The target is a Rap1a immunity protein domain-containing protein from Sphingobium, possibly a single domain of it: MWRRTRFAPLAAVLCAHGPSMAAAVPPPVVPVPAVKPPNTPVPPDRGIGYLTATQLGARCTDGSTAGTSYCFAFITGVNDTMQAYERWLGQKEFCPDANVSQGDLRKDFLAYLNAYPKNGQGQAASVVVVALKTRYPCKPG

The starting design is a 63-residue minibinder: MKLTEKEKIERLQDILEKVEKTVEAVEEQEEKGNNPLDNPSKRGMVILRLDSLKQEAKTTLEA

Predicted complex (target, then binder):
Amino acid sequence: MWRRTRFAPLAAVLCAHGPSMAAAVPPPVVPVPAVKPPNTPVPPDRGIGYLTATQLGARCTDGSTAGTSYCFAFITGVNDTMQAYERWLGQKEFCPDANVSQGDLRKDFLAYLNAYPKNGQGQAASVVVVALKTRYPCKPG
Amino acid sequence: MKLTEKEKIERLQDILEKVEKTVEAVEEQEEKGNNPLDNPSKRGMVILRLDSLKQEAKTTLEA
Repeated sequence: MWRRTRFAPLAAVLCAHGPSMAAAVPPPVVPVPAVKPPNTPVPPDRGIGYLTATQLGARCTDGSTAGTSYCFAFITGVNDTMQAYERWLGQKEFCPDANVSQGDLRKDFLAYLNAYPKNGQGQAASVVVVALKTRYPCKPG
Repeated sequence: MKLTEKEKIERLQDILEKVEKTVEAVEEQEEKGNNPLDNPSKRGMVILRLDSLKQEAKTTLEA
């Protein structure tokens, strides 16, 4: 049973209004971009990331500077989050060597996705977690 | 990677143990007055941890 929208219908400090119950922030500057992505991604889900692993893989392999920057930022962000939550939770499973580069992490993610293509439907951040801890376990062997 | 049925069961049991330890860690923080699920950053970390364990279980079942 999901609660229906219970948003208060309320003007806030954003009220430079307006006749009716206009809440707010005026729409973004008049020009809606002439090119709005047509099949835009679904609305955000409830606290899970925006990409599937397949979508991240596409960004990691598209060859552009923007795709490479996105890929590295995403994967290193997941790497840092793993380090943080492992310390917080006391559950150390991910032990990369000090010399592991962003390029190594990208390669490891792509290799994992290649080996387990059904994970392409999974959330990108989760698949990166599994790829990295599988590649860099804390025990030898 | 090819796994026997015994190896799949062992890996799934390990994953379940990690889920249990993650829940225990969250409960321990709540008992100390620091419910991590009220903090968006820590809530995201817990969600990522648990979703990654789910993903690992799916990989194990495929192997």

The site on the target is largely helical. One stretch presents T81, A84, Y85 and W88, followed by a loop bearing Q91 and E93. Another presents A125, S126, V129, V130 and K133, with Y112, Y116 and N119 nearby. The binder's second helix makes most of the contacts, while its first reaches W88 and the loop. All structures and binding effects described here are computed, not measured. Each design is compared with the parent sequence, meaning the best one so far.

The first mutation is K18S, in the binder's first helix, where the lysine forms a salt bridge with target E93 but lies near the like-charged target K133. Predicted affinity is essentially unchanged, and the parent stays. Serine hydrogen-bonds to E93, perhaps offsetting the lost ion pair while avoiding repulsion from K133.

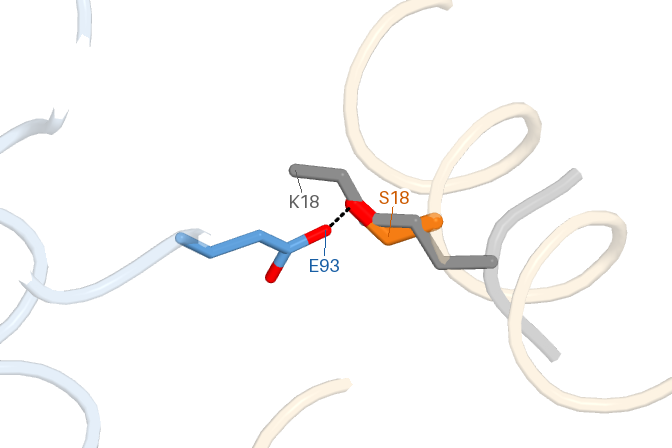
K18S beside target E93, with the old side chain in gray, the new one in orange and the target in blue. The close-ups each come from a single predicted structure, whose polar contacts are dashed; only those that persist from model to model count as bonds in the text.

I47D replaces a second-helix isoleucine that only grazes target I48. The modelled interface improves, and this design becomes the parent sequence. Aspartate is just as peripheral, though binder T59 now packs against target Y112. A polar residue may suit this marginal position, but the contacts offer no clear explanation.

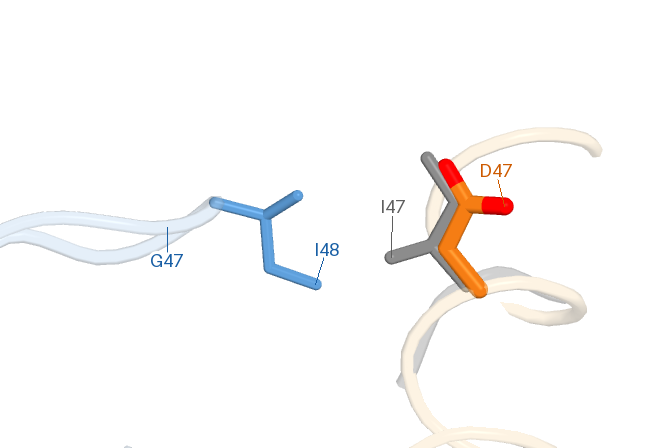
I47D with target G47 and I48.

K18Y puts an aromatic ring in place of the lysine paired with target E93. The design ranks lower and is dropped. Tyrosine rests against E93 with neither the salt bridge of lysine nor the hydrogen bond of serine, so it probably adds bulk without satisfying the carboxylate.

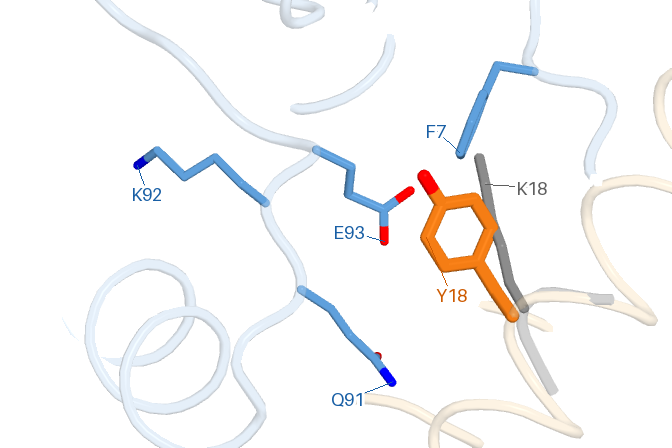
K18Y with target F7, Q91, K92 and E93.

L48E changes a second-helix leucine nestled among target T81, Y85, A125 and V129. Computed binding goes down sharply. The pose shifts, and glutamate hydrogen-bonds to target S126, keeping only A125 of the former packing partners. The new bonds seem poor compensation for bringing a charge into a largely nonpolar pocket.

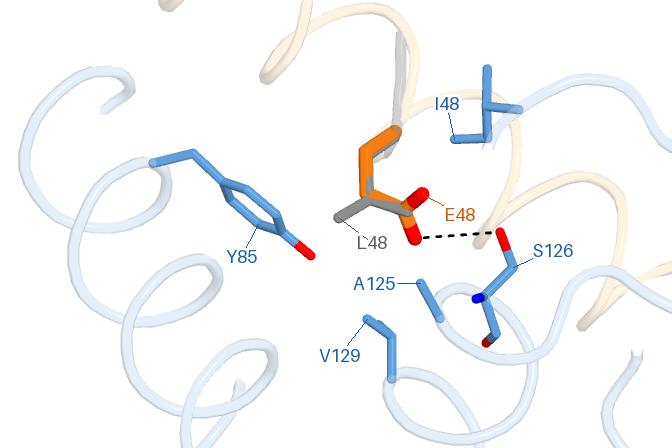
L48E with target I48, Y85, A125, S126 and V129, the old binder superimposed on the new pose.

E62D/A63S alters the binder's C-terminus, where E62 lies against target K118 and A63 has no lasting contact. The calculation favors the pair, and both are carried forward. Aspartate keeps the K118 contact and serine brushes target Y116. These small differences do not account for the gain, and neither mutation can be credited alone.

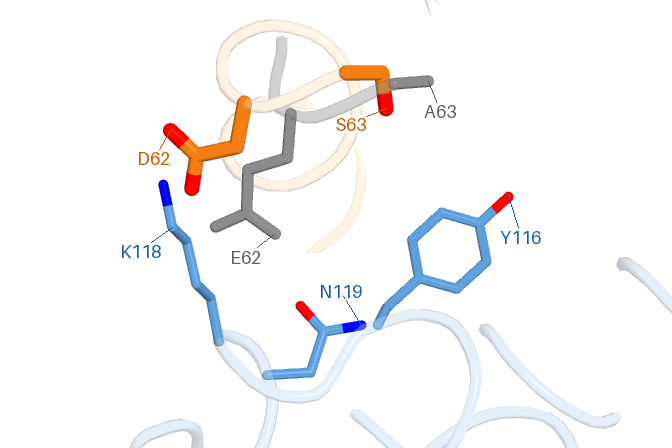
E62D/A63S with target Y116, K118 and N119.

L48Q offers a neutral amide in place of the leucine that touches target I48, T81, Y85, A125 and V129. The modelled interface deteriorates greatly. Glutamine retains Y85 and A125 and hydrogen-bonds to target S126, but loses the other partners. Since it is uncharged, the trouble with both polar replacements is likely the loss of hydrophobic packing.

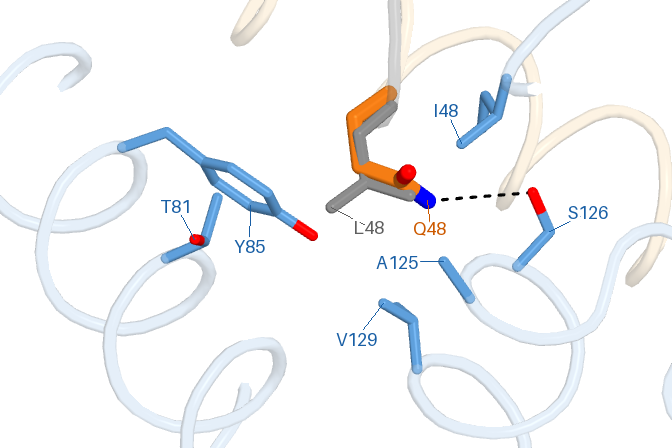
L48Q with target I48, T81, Y85, A125, S126 and V129.

K18E/S63A reverses the charge facing target E93 and removes the serine that skims target Y116. This design is strongly disfavored by the calculation. The binder moves, and neither new residue holds a contact. Repulsion between E18 and E93 is a plausible cause, although the terminal reversion may contribute.

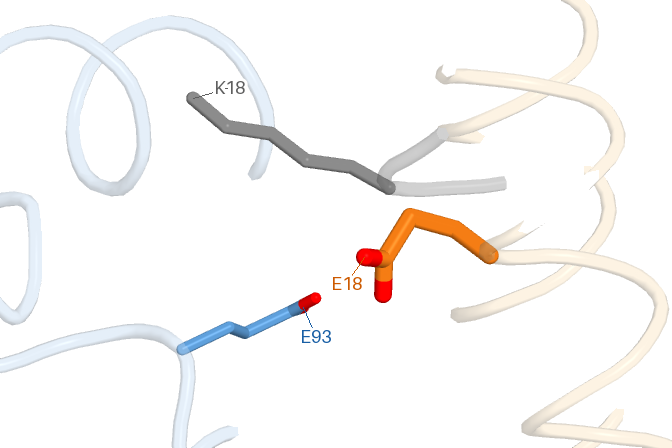
K18E beside target E93.

R49N shortens a second-helix arginine that packs on target Y85, hydrogen-bonds to Q91 and pairs with E93. Predicted affinity decreases. Asparagine packs against Y85 and hydrogen-bonds to it, but no longer reaches the loop, and binder L48 loses its contacts with target T81 and Y85. Arginine's length and charge appear to be worth its closeness to target K133.

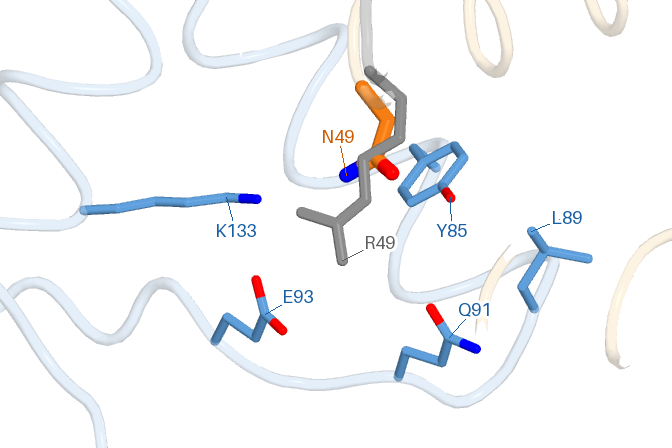
R49N with target Y85, L89, Q91, E93 and K133.

Q29G removes a first-helix side chain that leans on target W88. The design ranks higher and becomes the parent sequence. Glycine makes no steady contact, but binder T22, A25 and V26 now pack against W88, while binder P36 and K42 release it. Glycine usually costs helix stability, yet here the vacated space may let the indole settle along the first helix.

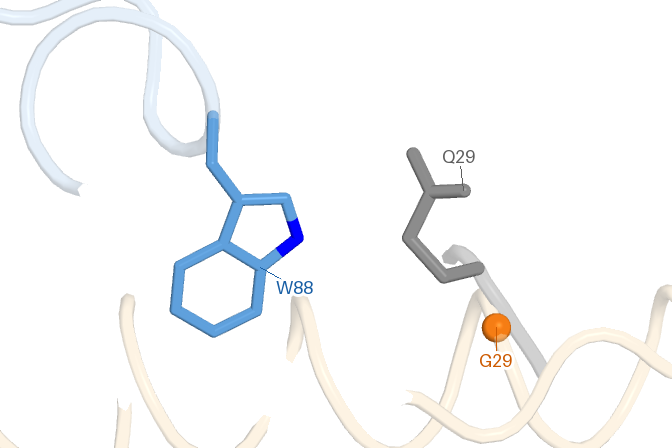
Q29G beside target W88.

D47E/L48F lengthens an aspartate with no stable partner and enlarges the leucine held by target T81, Y85, A125 and V129. Computed binding falls steeply. E47 remains unengaged and phenylalanine touches the same pocket residues, but binder M45 loses target T81 and binder S52 loses its backbone hydrogen bond with target S126. The ring may be too bulky for close seating, though the two mutations are not separated.

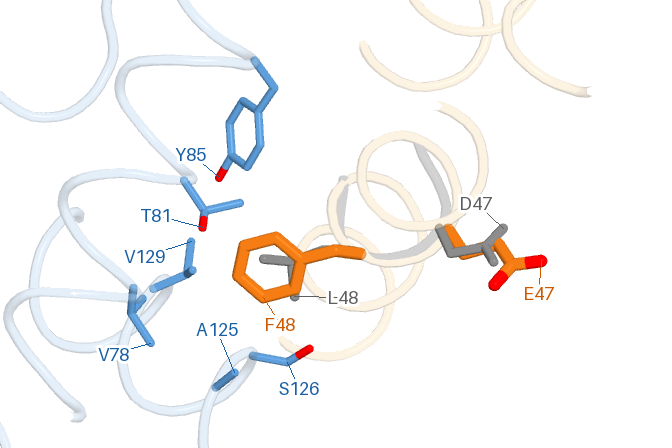
D47E/L48F with target V78, T81, Y85, A125, S126 and V129, the old binder overlaid on the new pose.

R49W substitutes an indole for the arginine, which in this parent lies along target Y85 and L89 and pairs with E93. The design ranks far lower. The model cannot place the binder reliably, so no new contacts can be assigned. Like asparagine, tryptophan cannot form the salt bridge, and its rigid bulk may be a further obstacle.

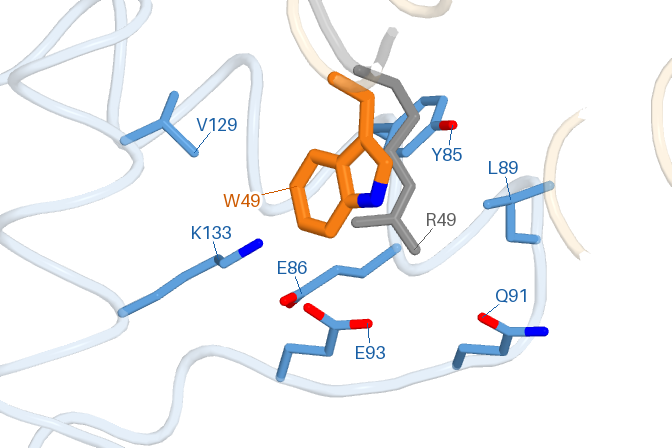
R49W with target Y85, E86, L89, Q91, E93, V129 and K133.

Q55I changes a second-helix glutamine that hydrogen-bonds to target N119 and packs on S126, V127 and V130. Predicted affinity holds about level, and glutamine stays. Isoleucine keeps only V130, while binder L48 and D51 gain packing against target S126. Nonpolar contact may make up for the lost hydrogen bond.

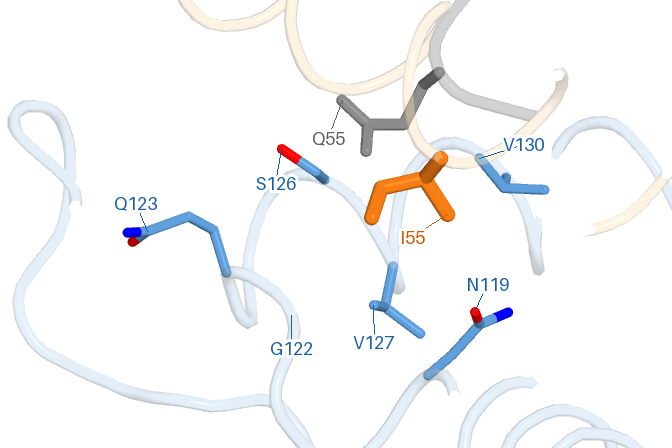
Q55I with target N119, G122, Q123, S126, V127 and V130.

K42R exchanges a second-helix lysine that has no persistent contact in this parent. The calculation shows no real preference, so the parent stands. The pose shifts and arginine just reaches target W88, apparently too lightly to matter.

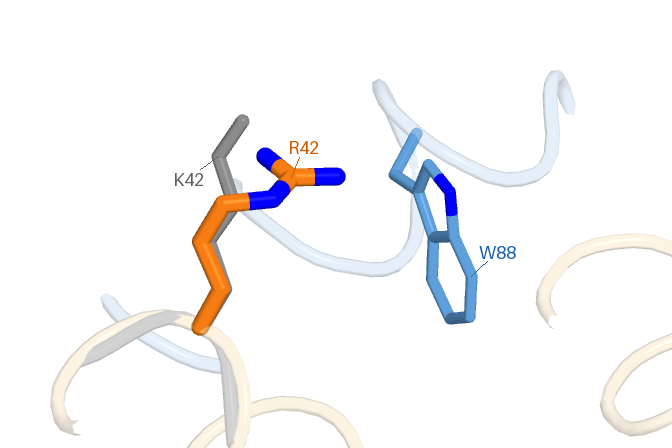
K42R beside target W88, with the old binder laid over the new pose.

K21H replaces a first-helix lysine in glancing contact with target L89 and Q91. The ranking hardly moves, and lysine is retained. Histidine packs more fully on both residues, which suggests that extra contact at this edge is worth little.

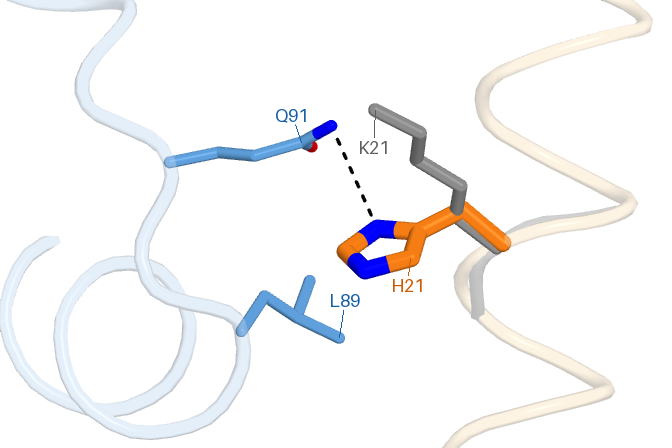
K21H with target L89 and Q91, the old binder aligned to the new pose.

K18R swaps the lysine paired with target E93 for another cation. Predicted affinity decreases markedly, and the parent is kept. Arginine preserves the salt bridge, but the pose shifts: binder T22 and V26 leave target W88, binder P36 and K42 return to it, and binder M45 loses target T81. The larger head group may unsettle the packing that arose with Q29G. Given the results with serine and tyrosine, size seems to matter here as well as charge.

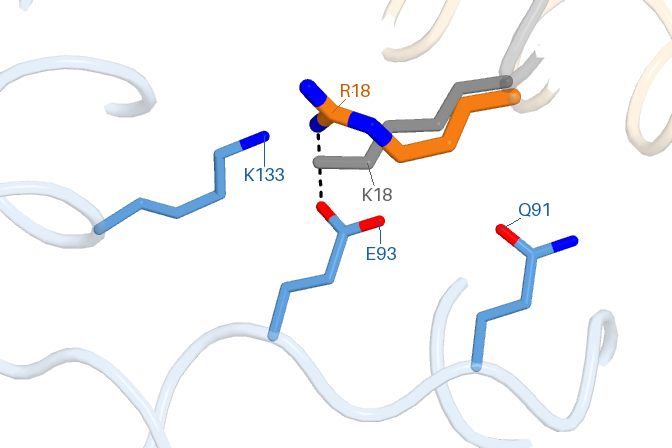
K18R with target Q91, E93 and K133.

D51S changes a second-helix aspartate hydrogen-bonded to target S126. Computed binding stays much the same, and the mutation is not adopted. In a shifted pose, serine hydrogen-bonds to S126 through both side chain and backbone, while binder S52 loses its own backbone bond to that residue. A small polar group seems sufficient, with no need for a charge.

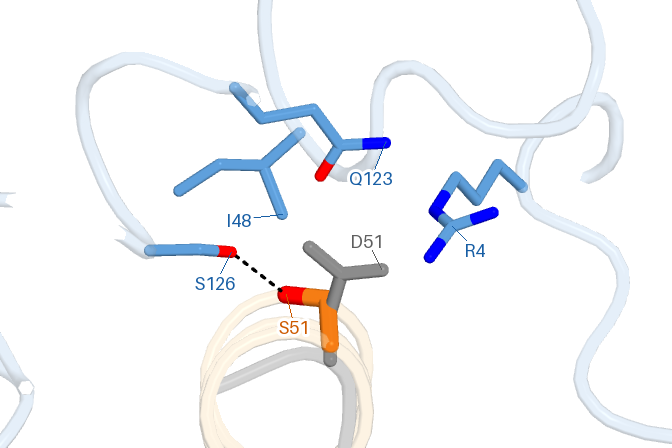
D51S with target R4, I48, Q123 and S126.

The best design carries Q29G/I47D/E62D/A63S and ranks far above the start, with a confidently predicted interface: MKLTEKEKIERLQDILEKVEKTVEAVEEGEEKGNNPLDNPSKRGMVDLRLDSLKQEAKTTLDS

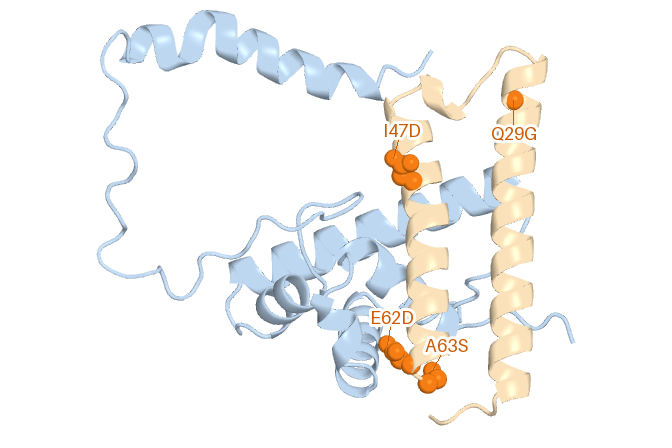
The final complex, with the target in pale blue, the binder in pale orange and the side chains that differ from the start as orange spheres.

Against this target, the predictions favor a nonpolar core on the binder's second helix. Leucine at 48 fills the pocket of target T81, Y85, A125 and V129, with M45 and V46 extending the packing to target W88. Glycine at binder position 29 appears to let T22, A25 and V26 meet that tryptophan too.

Around the core, the calculation prefers a long cation at binder position 49 and lysine or serine at 18, both positions facing target E93. Small polar residues at 51 and 52 engage target S126, and position 55 accepts glutamine or isoleucine against target V130. Binder E56 pairs with target K133, and binder T59 hydrogen-bonds to target Y112 and N119, though neither is tested by mutation. At the binder's margins, D47 and the D62/S63 pair are favored.

The predictions argue against polar residues at binder position 48, asparagine or tryptophan at 49, and tyrosine or arginine at 18. Phenylalanine at 48 and glutamate at 18 are also suspect, although each appears only alongside another mutation.